# Mutations at the interface of a minibinder and a DNA ligase D-like protein

The binder covers a surface formed by the target's N-terminal loop, a short helix and neighbouring strands, where hydrophobic side chains lie beside acidic ones. The target is the DNA ligase D-like protein, a predicted 3'-phosphoesterase, of Motilibacter peucedani, possibly represented here by a single domain. All structures and binding outcomes below are computed, and none is measured.

Target sequence: MVTDDRPAFVLHDHRKPRPHFDLRLEEDGVLRSWAVPRGLPEATGQNRLAVAVPDHDLDHLTYTDADKSIADIGWWEEESRTDKRLVFVLHGVRGPVRYALIRTDRDWLLHRTKSQP

Starting binder, 71 residues: MKNLLFSAKYMALIIMFRRIIRKMKRKGKDTAFLQRIFEREPGNEKAFKKFLRFFAKMTGNKELKKLLKQQ

In silico complex, binder last:
């Protein structure tokens, strides 16, 4: 049973303006959001571009329309954080996967870590 | 490796219900019964959906009705 206090995440599959994914993490009463044009990394050690976008209202967790569907949804947990690196686990429908969001000079990298839970 | 074999569509119902409970708490409403449902019933998908359909009808919650129809 998932407890009430775990923060949620959603991965949206979004078709406009061009096909991309949005990763949204509940934190501090909002959804911290990144566009991930190529989707989450599928292999350990793989990196994908992540572009920070404006925060969204929490009701966006379950939002859908003709151009936006839910690709994954569940809970997330932080493992470590610095100013430039957030390591976390997404507990989605296919089980836990550890990622890191790593800030670069211009954008972020979304990395699927080699060590997995 | 799925967590309890929940689909994304079903997990979205669980998360929306938690959001509804949290909104009710912020408005000062008594949520003890709903919180018990949230903690115990999602493991029984048929029962939980039946409860949510009844709950959505009673409250007039249009977003919950929409999500239930997507199941």
């Amino acid at each position: 049973m998932v407890t009430d206090d775990r923060p949620a995440f959603v991965l949206h599959d979004h078709r406009k303006p061009r096909p991309h994914f949005d990763l949204r993490l509940e934190e501090d009463g909002v959804l911290r959001s990144w566009a991930v044009p190529r989707g989450l990394p599928e292999a350990t050690g793989q990196n994908r571009l992540a572009v920070a976008v404006p925060d969204h209202d929490l009701d966006h967790l379950t939002y859908t329309d003709a151009d936006k569907s839910i690709a994954d949804i569940g809970w997330w947990e932080e493992e470590s954080r610095t100013d430039k690196r957030l390591v976390f686990v997404l507990h989605g429908v296919r089980g836990p996967v550890r990622y890191a969001l790593i800030r670069t000079d211009r954008d972020w990298l979304l990395h699927r870590t080699k060590s997995q839970p | 490796m799925k967590n309890l074999l929940f689909s994304a569509k079903y997990m979205a119902l669980i998360i929306m219900f938690r959001r509804i409970i949290r909104k009710m708490k912020r408005k000062g409403k008594d949520t003890a019964f709903l919180q018990r449902i949230f903690e115990r019933e999602p493991g029984n998908e048929k029962a939980f959906k039946k409860f949510l359909r009844f709950f959505a009808k009673m409250t007039g919650n249009k977003e919950l009705k929409k999500l239930l129809k997507q199941q």

Every mutation is in the binder. Each mutant is compared with the parent sequence, meaning the best design up to that point.

## The first helix and the target's N-terminal loop

Arg18Tyr is at a large disadvantage to the parent sequence in predicted binding. Arg18, in the binder's first helix, hydrogen bonds to the backbone of target Asp4 and Arg6, rests against Asp4 and Trp75, and forms a salt bridge with Glu26. The mutant yields no reliable model of the complex, plausibly because a neutral ring cannot replace arginine's charge and spread of hydrogen bond donors.

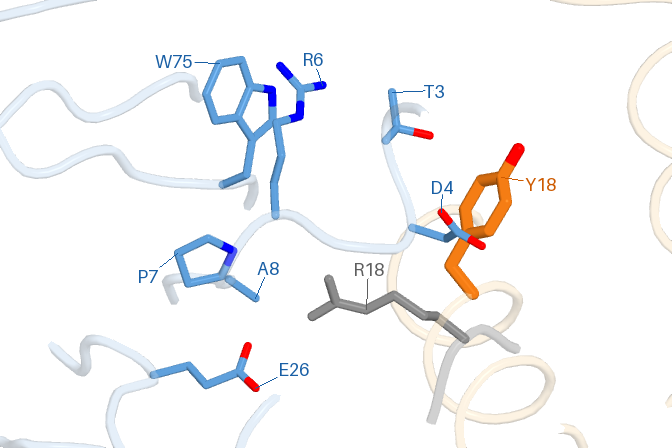
Arg18Tyr near target Asp4, Arg6, Glu26 and Trp75, with the old side chain gray, the new one orange and target residues blue. Each close-up shows one of several predicted models, with close polar atoms joined by dashes; some don't hold up in repeat predictions, and the text doesn't count them.

The modelled interaction of the Arg18Lys mutant also loses much of its strength. Lysine keeps the positive charge and the hydrogen bond to target Asp4, but not the contacts with Arg6, Glu26 or Trp75. Binder Met11 and Ile15 lose some packing too. Charge alone appears insufficient without the reach and shape of arginine.

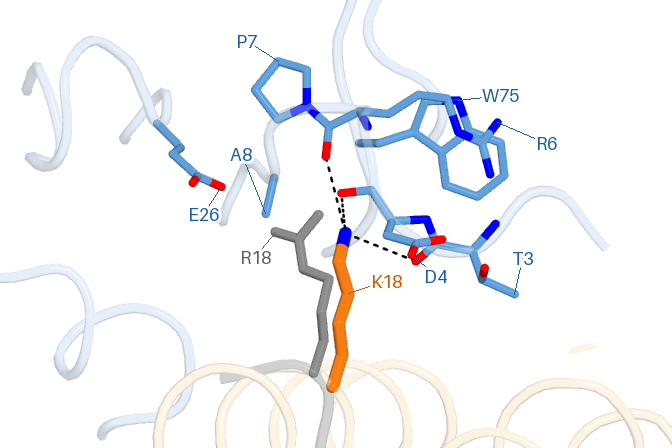
Arg18Lys with target Asp4, Arg6, Glu26 and Trp75.

For Phe38Gly, the predicted result is a large loss of binding. Phe38, in the second helix, lies against target Asp4, whereas glycine makes no lasting contact. The binder shifts, gaining packing at Ala12 and Arg19 while Met11 leaves target Gly74 and Trp75 and Ile15 leaves target Ala8. The ring may brace the binder in place, and glycine may also weaken the helix.

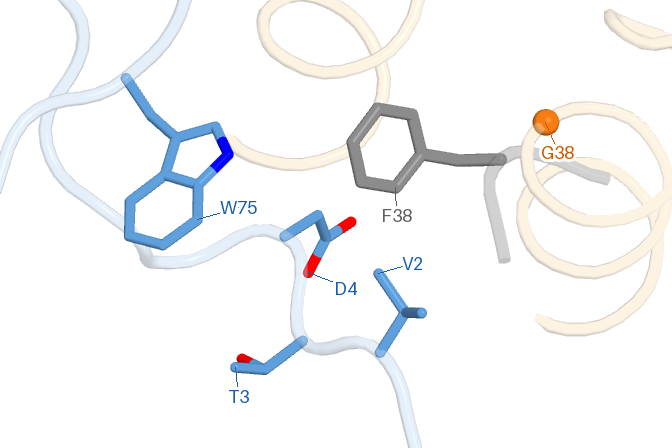
Phe38Gly beside target Val2, Thr3, Asp4 and Trp75.

## The surface around target Trp75

The Met11Val, Arg19Trp mutant is predicted to bind far worse. In the parent sequence, Met11 lies across target Ile73, Gly74 and Trp75, while Arg19 touches Leu58 and pairs with Asp59. No dependable pose emerges for the mutant. Valine has less reach and tryptophan has no charge, so either mutation could be responsible.

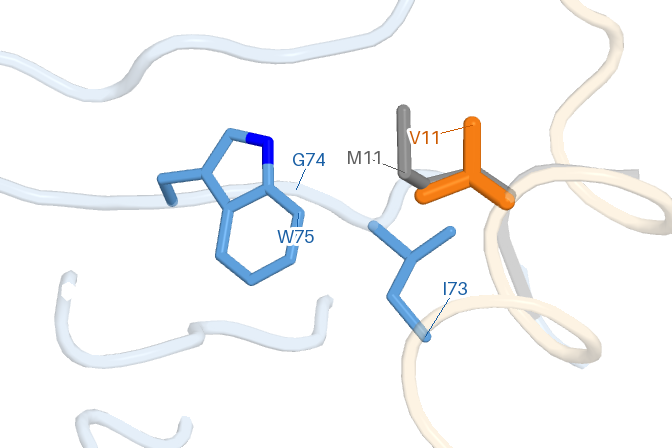
Met11Val with target Ile73, Gly74 and Trp75.

With Asn3Tyr and Glu39Met, the computed interaction is severely undermined. Asn3, in the binder's N-terminal loop, has no persistent contact, and Glu39, in the second helix, only grazes target Met1. Tyr3 now meets target Trp75 and His91, and Met39 meets target Met1 and Val2. However, binder Arg18 loses its salt bridge, Met11 and Ile15 lose some packing, and Glu63 nears the like-charged target Asp59. The new peripheral contacts may come at the expense of central ones.

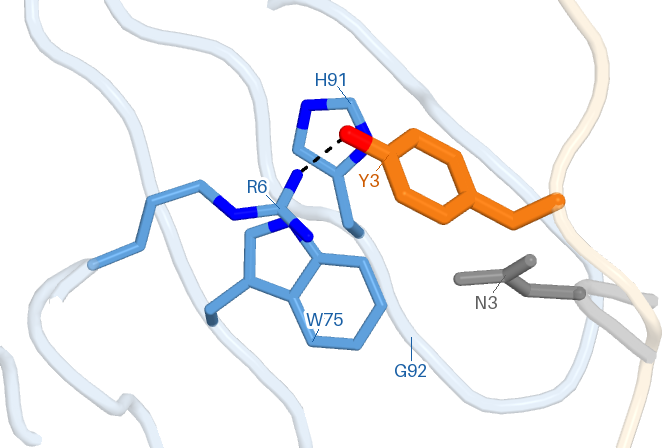
Asn3Tyr with target Arg6, Trp75, His91 and Gly92.

Against the parent sequence, Ile15Val has the advantage in predicted binding. Shortening this first-helix side chain gives up target Ala8 and Gly74 but keeps Leu61, Thr62, Ile73 and Trp75. Binder Ala12 gains contact with target Ile73, Arg19 gains Leu61, and Phe38 moves from Asp4 to Thr3. The smaller residue may let the helix settle better against the hydrophobic patch. This mutant becomes the parent sequence.

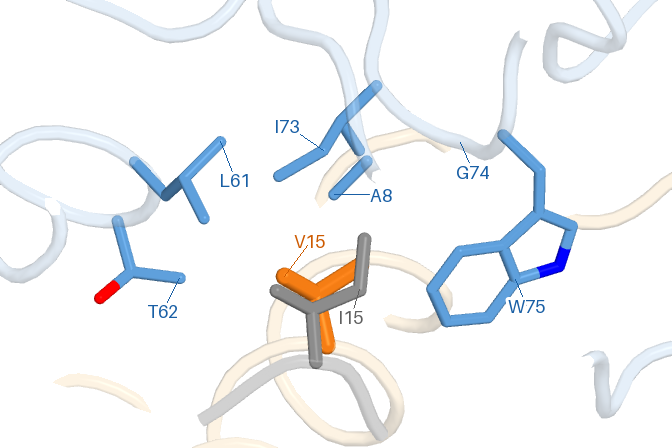
Ile15Val among target Ala8, Leu61, Thr62, Ile73, Gly74 and Trp75.

## The edges of the interface

The Leu5Val mutant keeps roughly the predicted strength of the parent sequence. Leu5, in the binder's N-terminal loop, lies against target Arg94, while valine only brushes Val93. The lost contact seems to contribute little, and Leu5 is retained.

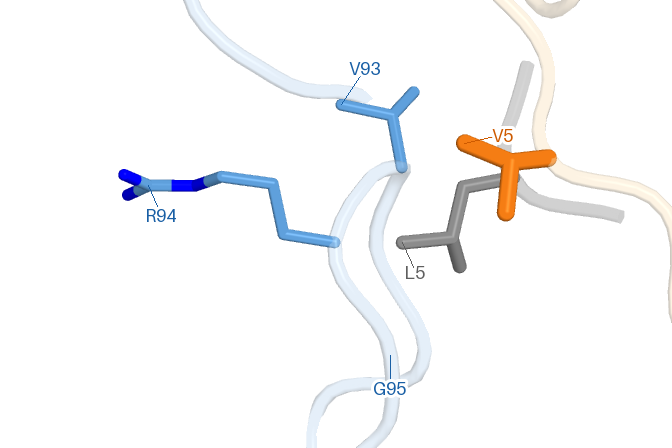
Leu5Val beside target Val93, Arg94 and Gly95.

For Glu39Gln, computed binding is about level with the parent sequence. Glutamate skims target Thr3 and glutamine skims target Met1, so the charge at this marginal position appears unimportant. The mutation is not carried forward.

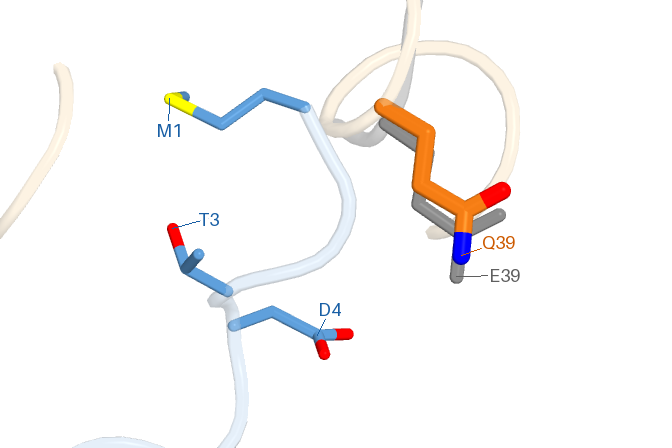
Glu39Gln near target Met1, Thr3 and Asp4.

## The first helix and target Ile73

The Ala8Lys, Arg19Met mutant is expected to bind worse. In the first helix, lysine turns the faint contacts of binder Ala8 into packing against target Ala71, Asp72 and Val93. Met19 keeps target Leu61 and reaches Glu26, but gives up Leu58 and the Asp59 salt bridge. Binder Met11, Ala12 and Val15 also lose some packing. Removing a positive charge beside an acidic residue is a plausible cost, although the two mutations are not tested separately.

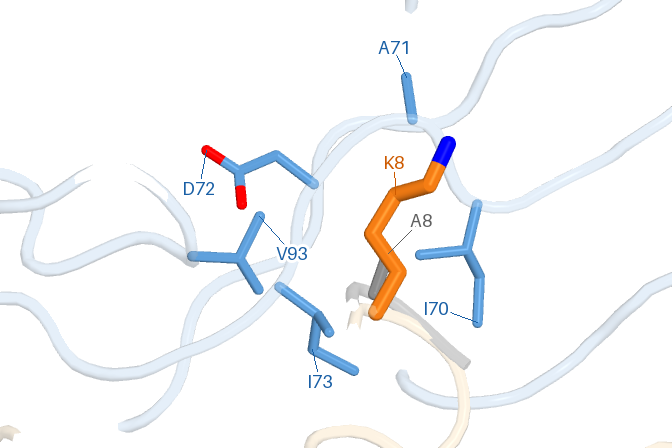
Ala8Lys with target Ile70, Ala71, Asp72, Ile73 and Val93.

Ala12Arg greatly weakens the modelled interaction. Ala12 sits against target Ile73, and the mutant cannot be placed on the target with confidence. A long, charged side chain probably does not fit where the helix runs so close to a hydrophobic surface.

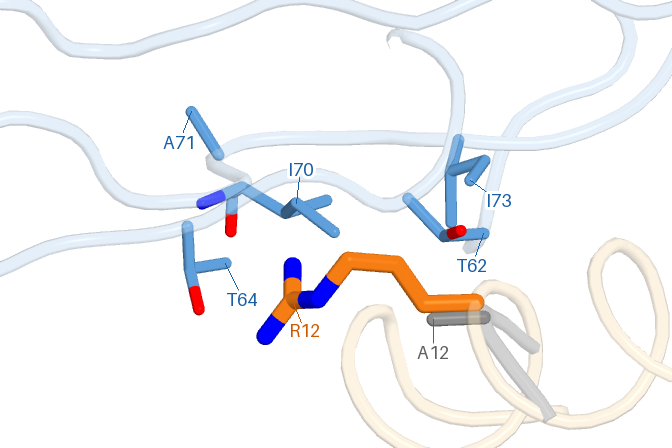
Ala12Arg, laid onto the earlier design's pose, with target Thr62, Thr64, Ile70, Ala71 and Ile73.

Ala12Val with Glu39Ser falls far behind the parent sequence in predicted binding. Val12 keeps target Ile73 and adds Thr62, while Ser39, like glutamate, hardly reaches Thr3. Binder Glu63 gains a hydrogen bond to target Thr62, but Val15 loses that residue, and Lys66 and Gln70 in the fourth helix lose their hydrogen bonds to target Thr64. Crowding at position 12 would fit the arginine result, though a role for serine is not excluded.

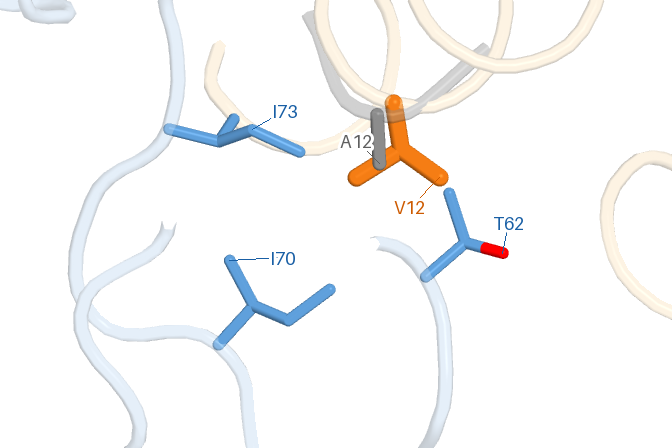
Ala12Val with target Thr62, Ile70 and Ile73.

The Ala12Val, Val15Leu mutant likewise loses much of its predicted strength. The parent residues together cover target Leu61, Thr62, Ile73 and Trp75, and enlarging both leaves no trustworthy pose. This suggests limited room beneath the helix, without showing how much either mutation contributes.

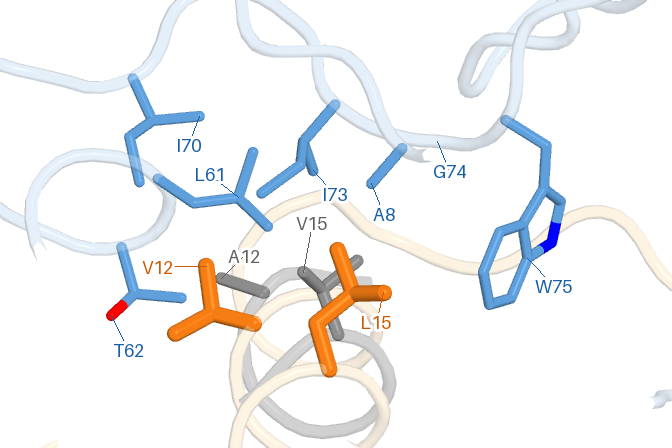
Ala12Val and Val15Leu with target Leu61, Thr62, Ile73 and Trp75.

## Binder loops and target Val2

For Pro42Trp, the prediction is a large loss relative to the parent sequence. Pro42, in the loop after the second helix, nestles against target Val2 and Thr3, whereas tryptophan finds no stable contact. Binder Met11 also loses target Gly74, and Val15 loses Leu61 and Thr62. The compact, rigid proline may shape the loop in a way that supports the wider interface.

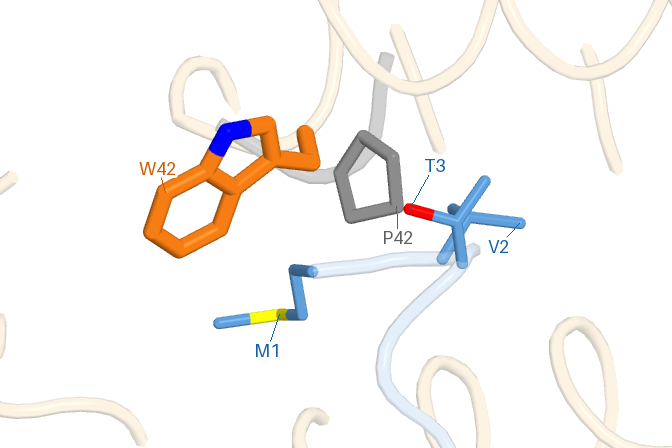
Pro42Trp beside target Met1, Val2 and Thr3.

The Asn3Pro, Phe6Tyr mutant is predicted to bind better. Both positions lie in the binder's N-terminal loop. Pro3 lightly touches target Val93 and Arg94, where asparagine had no lasting partner. Tyr6 keeps phenylalanine's contact with target Val2 and adds a backbone-to-backbone hydrogen bond with Val93. Binder Lys2 now lies against target Arg94 and hydrogen bonds to it and to the Pro96 backbone, while Ala12 loses Ile73.

Because these new hydrogen bonds involve backbone atoms, the gain may reflect a better-positioned loop, and neither mutation can be credited alone. Both enter the parent sequence.

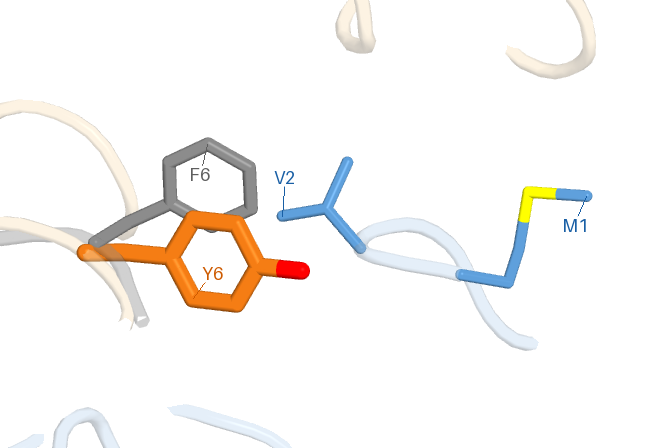
Phe6Tyr with target Met1 and Val2.

## The site beside target Glu26

In this new parent sequence, Arg18Tyr severely undermines the computed interaction. Arginine's hydrogen bonds to target Asp4 and Arg6 and its Glu26 salt bridge disappear. The binder adopts a different pose, in which Tyr18 lies against target Leu61, Thr62, Ile73, Gly74 and Trp75 and hydrogen bonds to the Gly74 backbone. These contacts apparently do not compensate for the loss of the original arrangement.

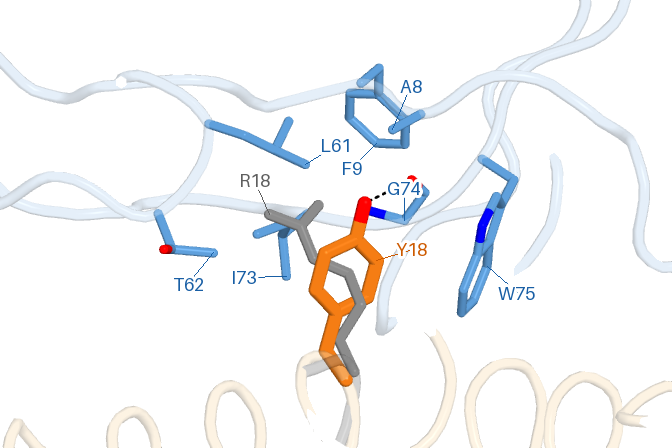
Arg18Tyr, with the old binder laid onto the new pose, near target Leu61, Thr62, Ile73, Gly74 and Trp75.

Arg18Lys is at a large predicted disadvantage to the same parent sequence. This time lysine preserves the hydrogen bonds to target Asp4 and Arg6 and the contact with Trp75, but the Glu26 salt bridge is again absent. Binder Tyr6 also loses target Val2 and Val93, and Glu63 approaches target Asp59. No replacement at position 18 retains the salt bridge, which suggests that it matters.

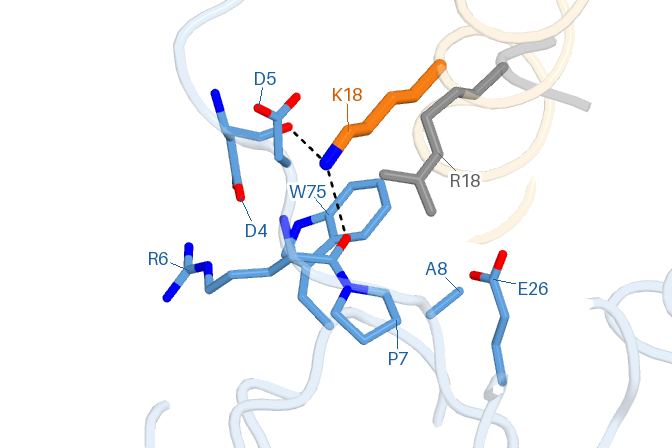
Arg18Lys with target Asp4, Arg6, Glu26 and Trp75.

## The complete interface

The best design carries Asn3Pro, Phe6Tyr and Ile15Val. Its interface is modelled with confidence, and its predicted binding is far better than that of the starting binder.

Final binder: MKPLLYSAKYMALIVMFRRIIRKMKRKGKDTAFLQRIFEREPGNEKAFKKFLRFFAKMTGNKELKKLLKQQ

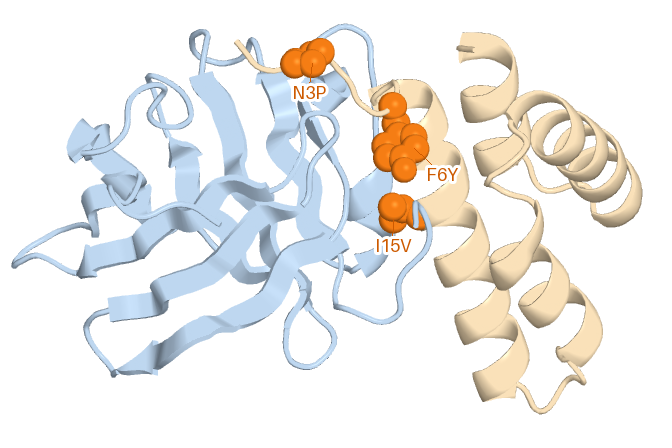
The whole final complex, with the target pale blue, the binder pale orange and side chains that differ from the start as orange spheres.

The predictions favor a first helix that fits closely against target Leu61, Thr62, Ile73 and Trp75, with methionine at binder position 11, alanine at 12 and valine at 15. They favor arginine specifically at 18, bridging target Glu26 and the backbone of Asp4 and Arg6. Binder Arg19 and Lys23 pair with target Asp59, and Arg22 with Glu26, although these roles are not tested individually.

Around this centre, the models favor binder Phe38 and Pro42 against the target's N-terminal loop, and Pro3 with Tyr6 in a binder loop that hydrogen bonds along target Val93, Arg94 and Pro96. Binder Lys66 and Gln70 hold target Thr64, while conservative changes at binder positions 5 and 39 make little predicted difference. The predictions argue against bulk at 12, replacing Arg18, glycine at 38, tryptophan at 42, and new edge contacts that cost the first helix its salt bridges or packing.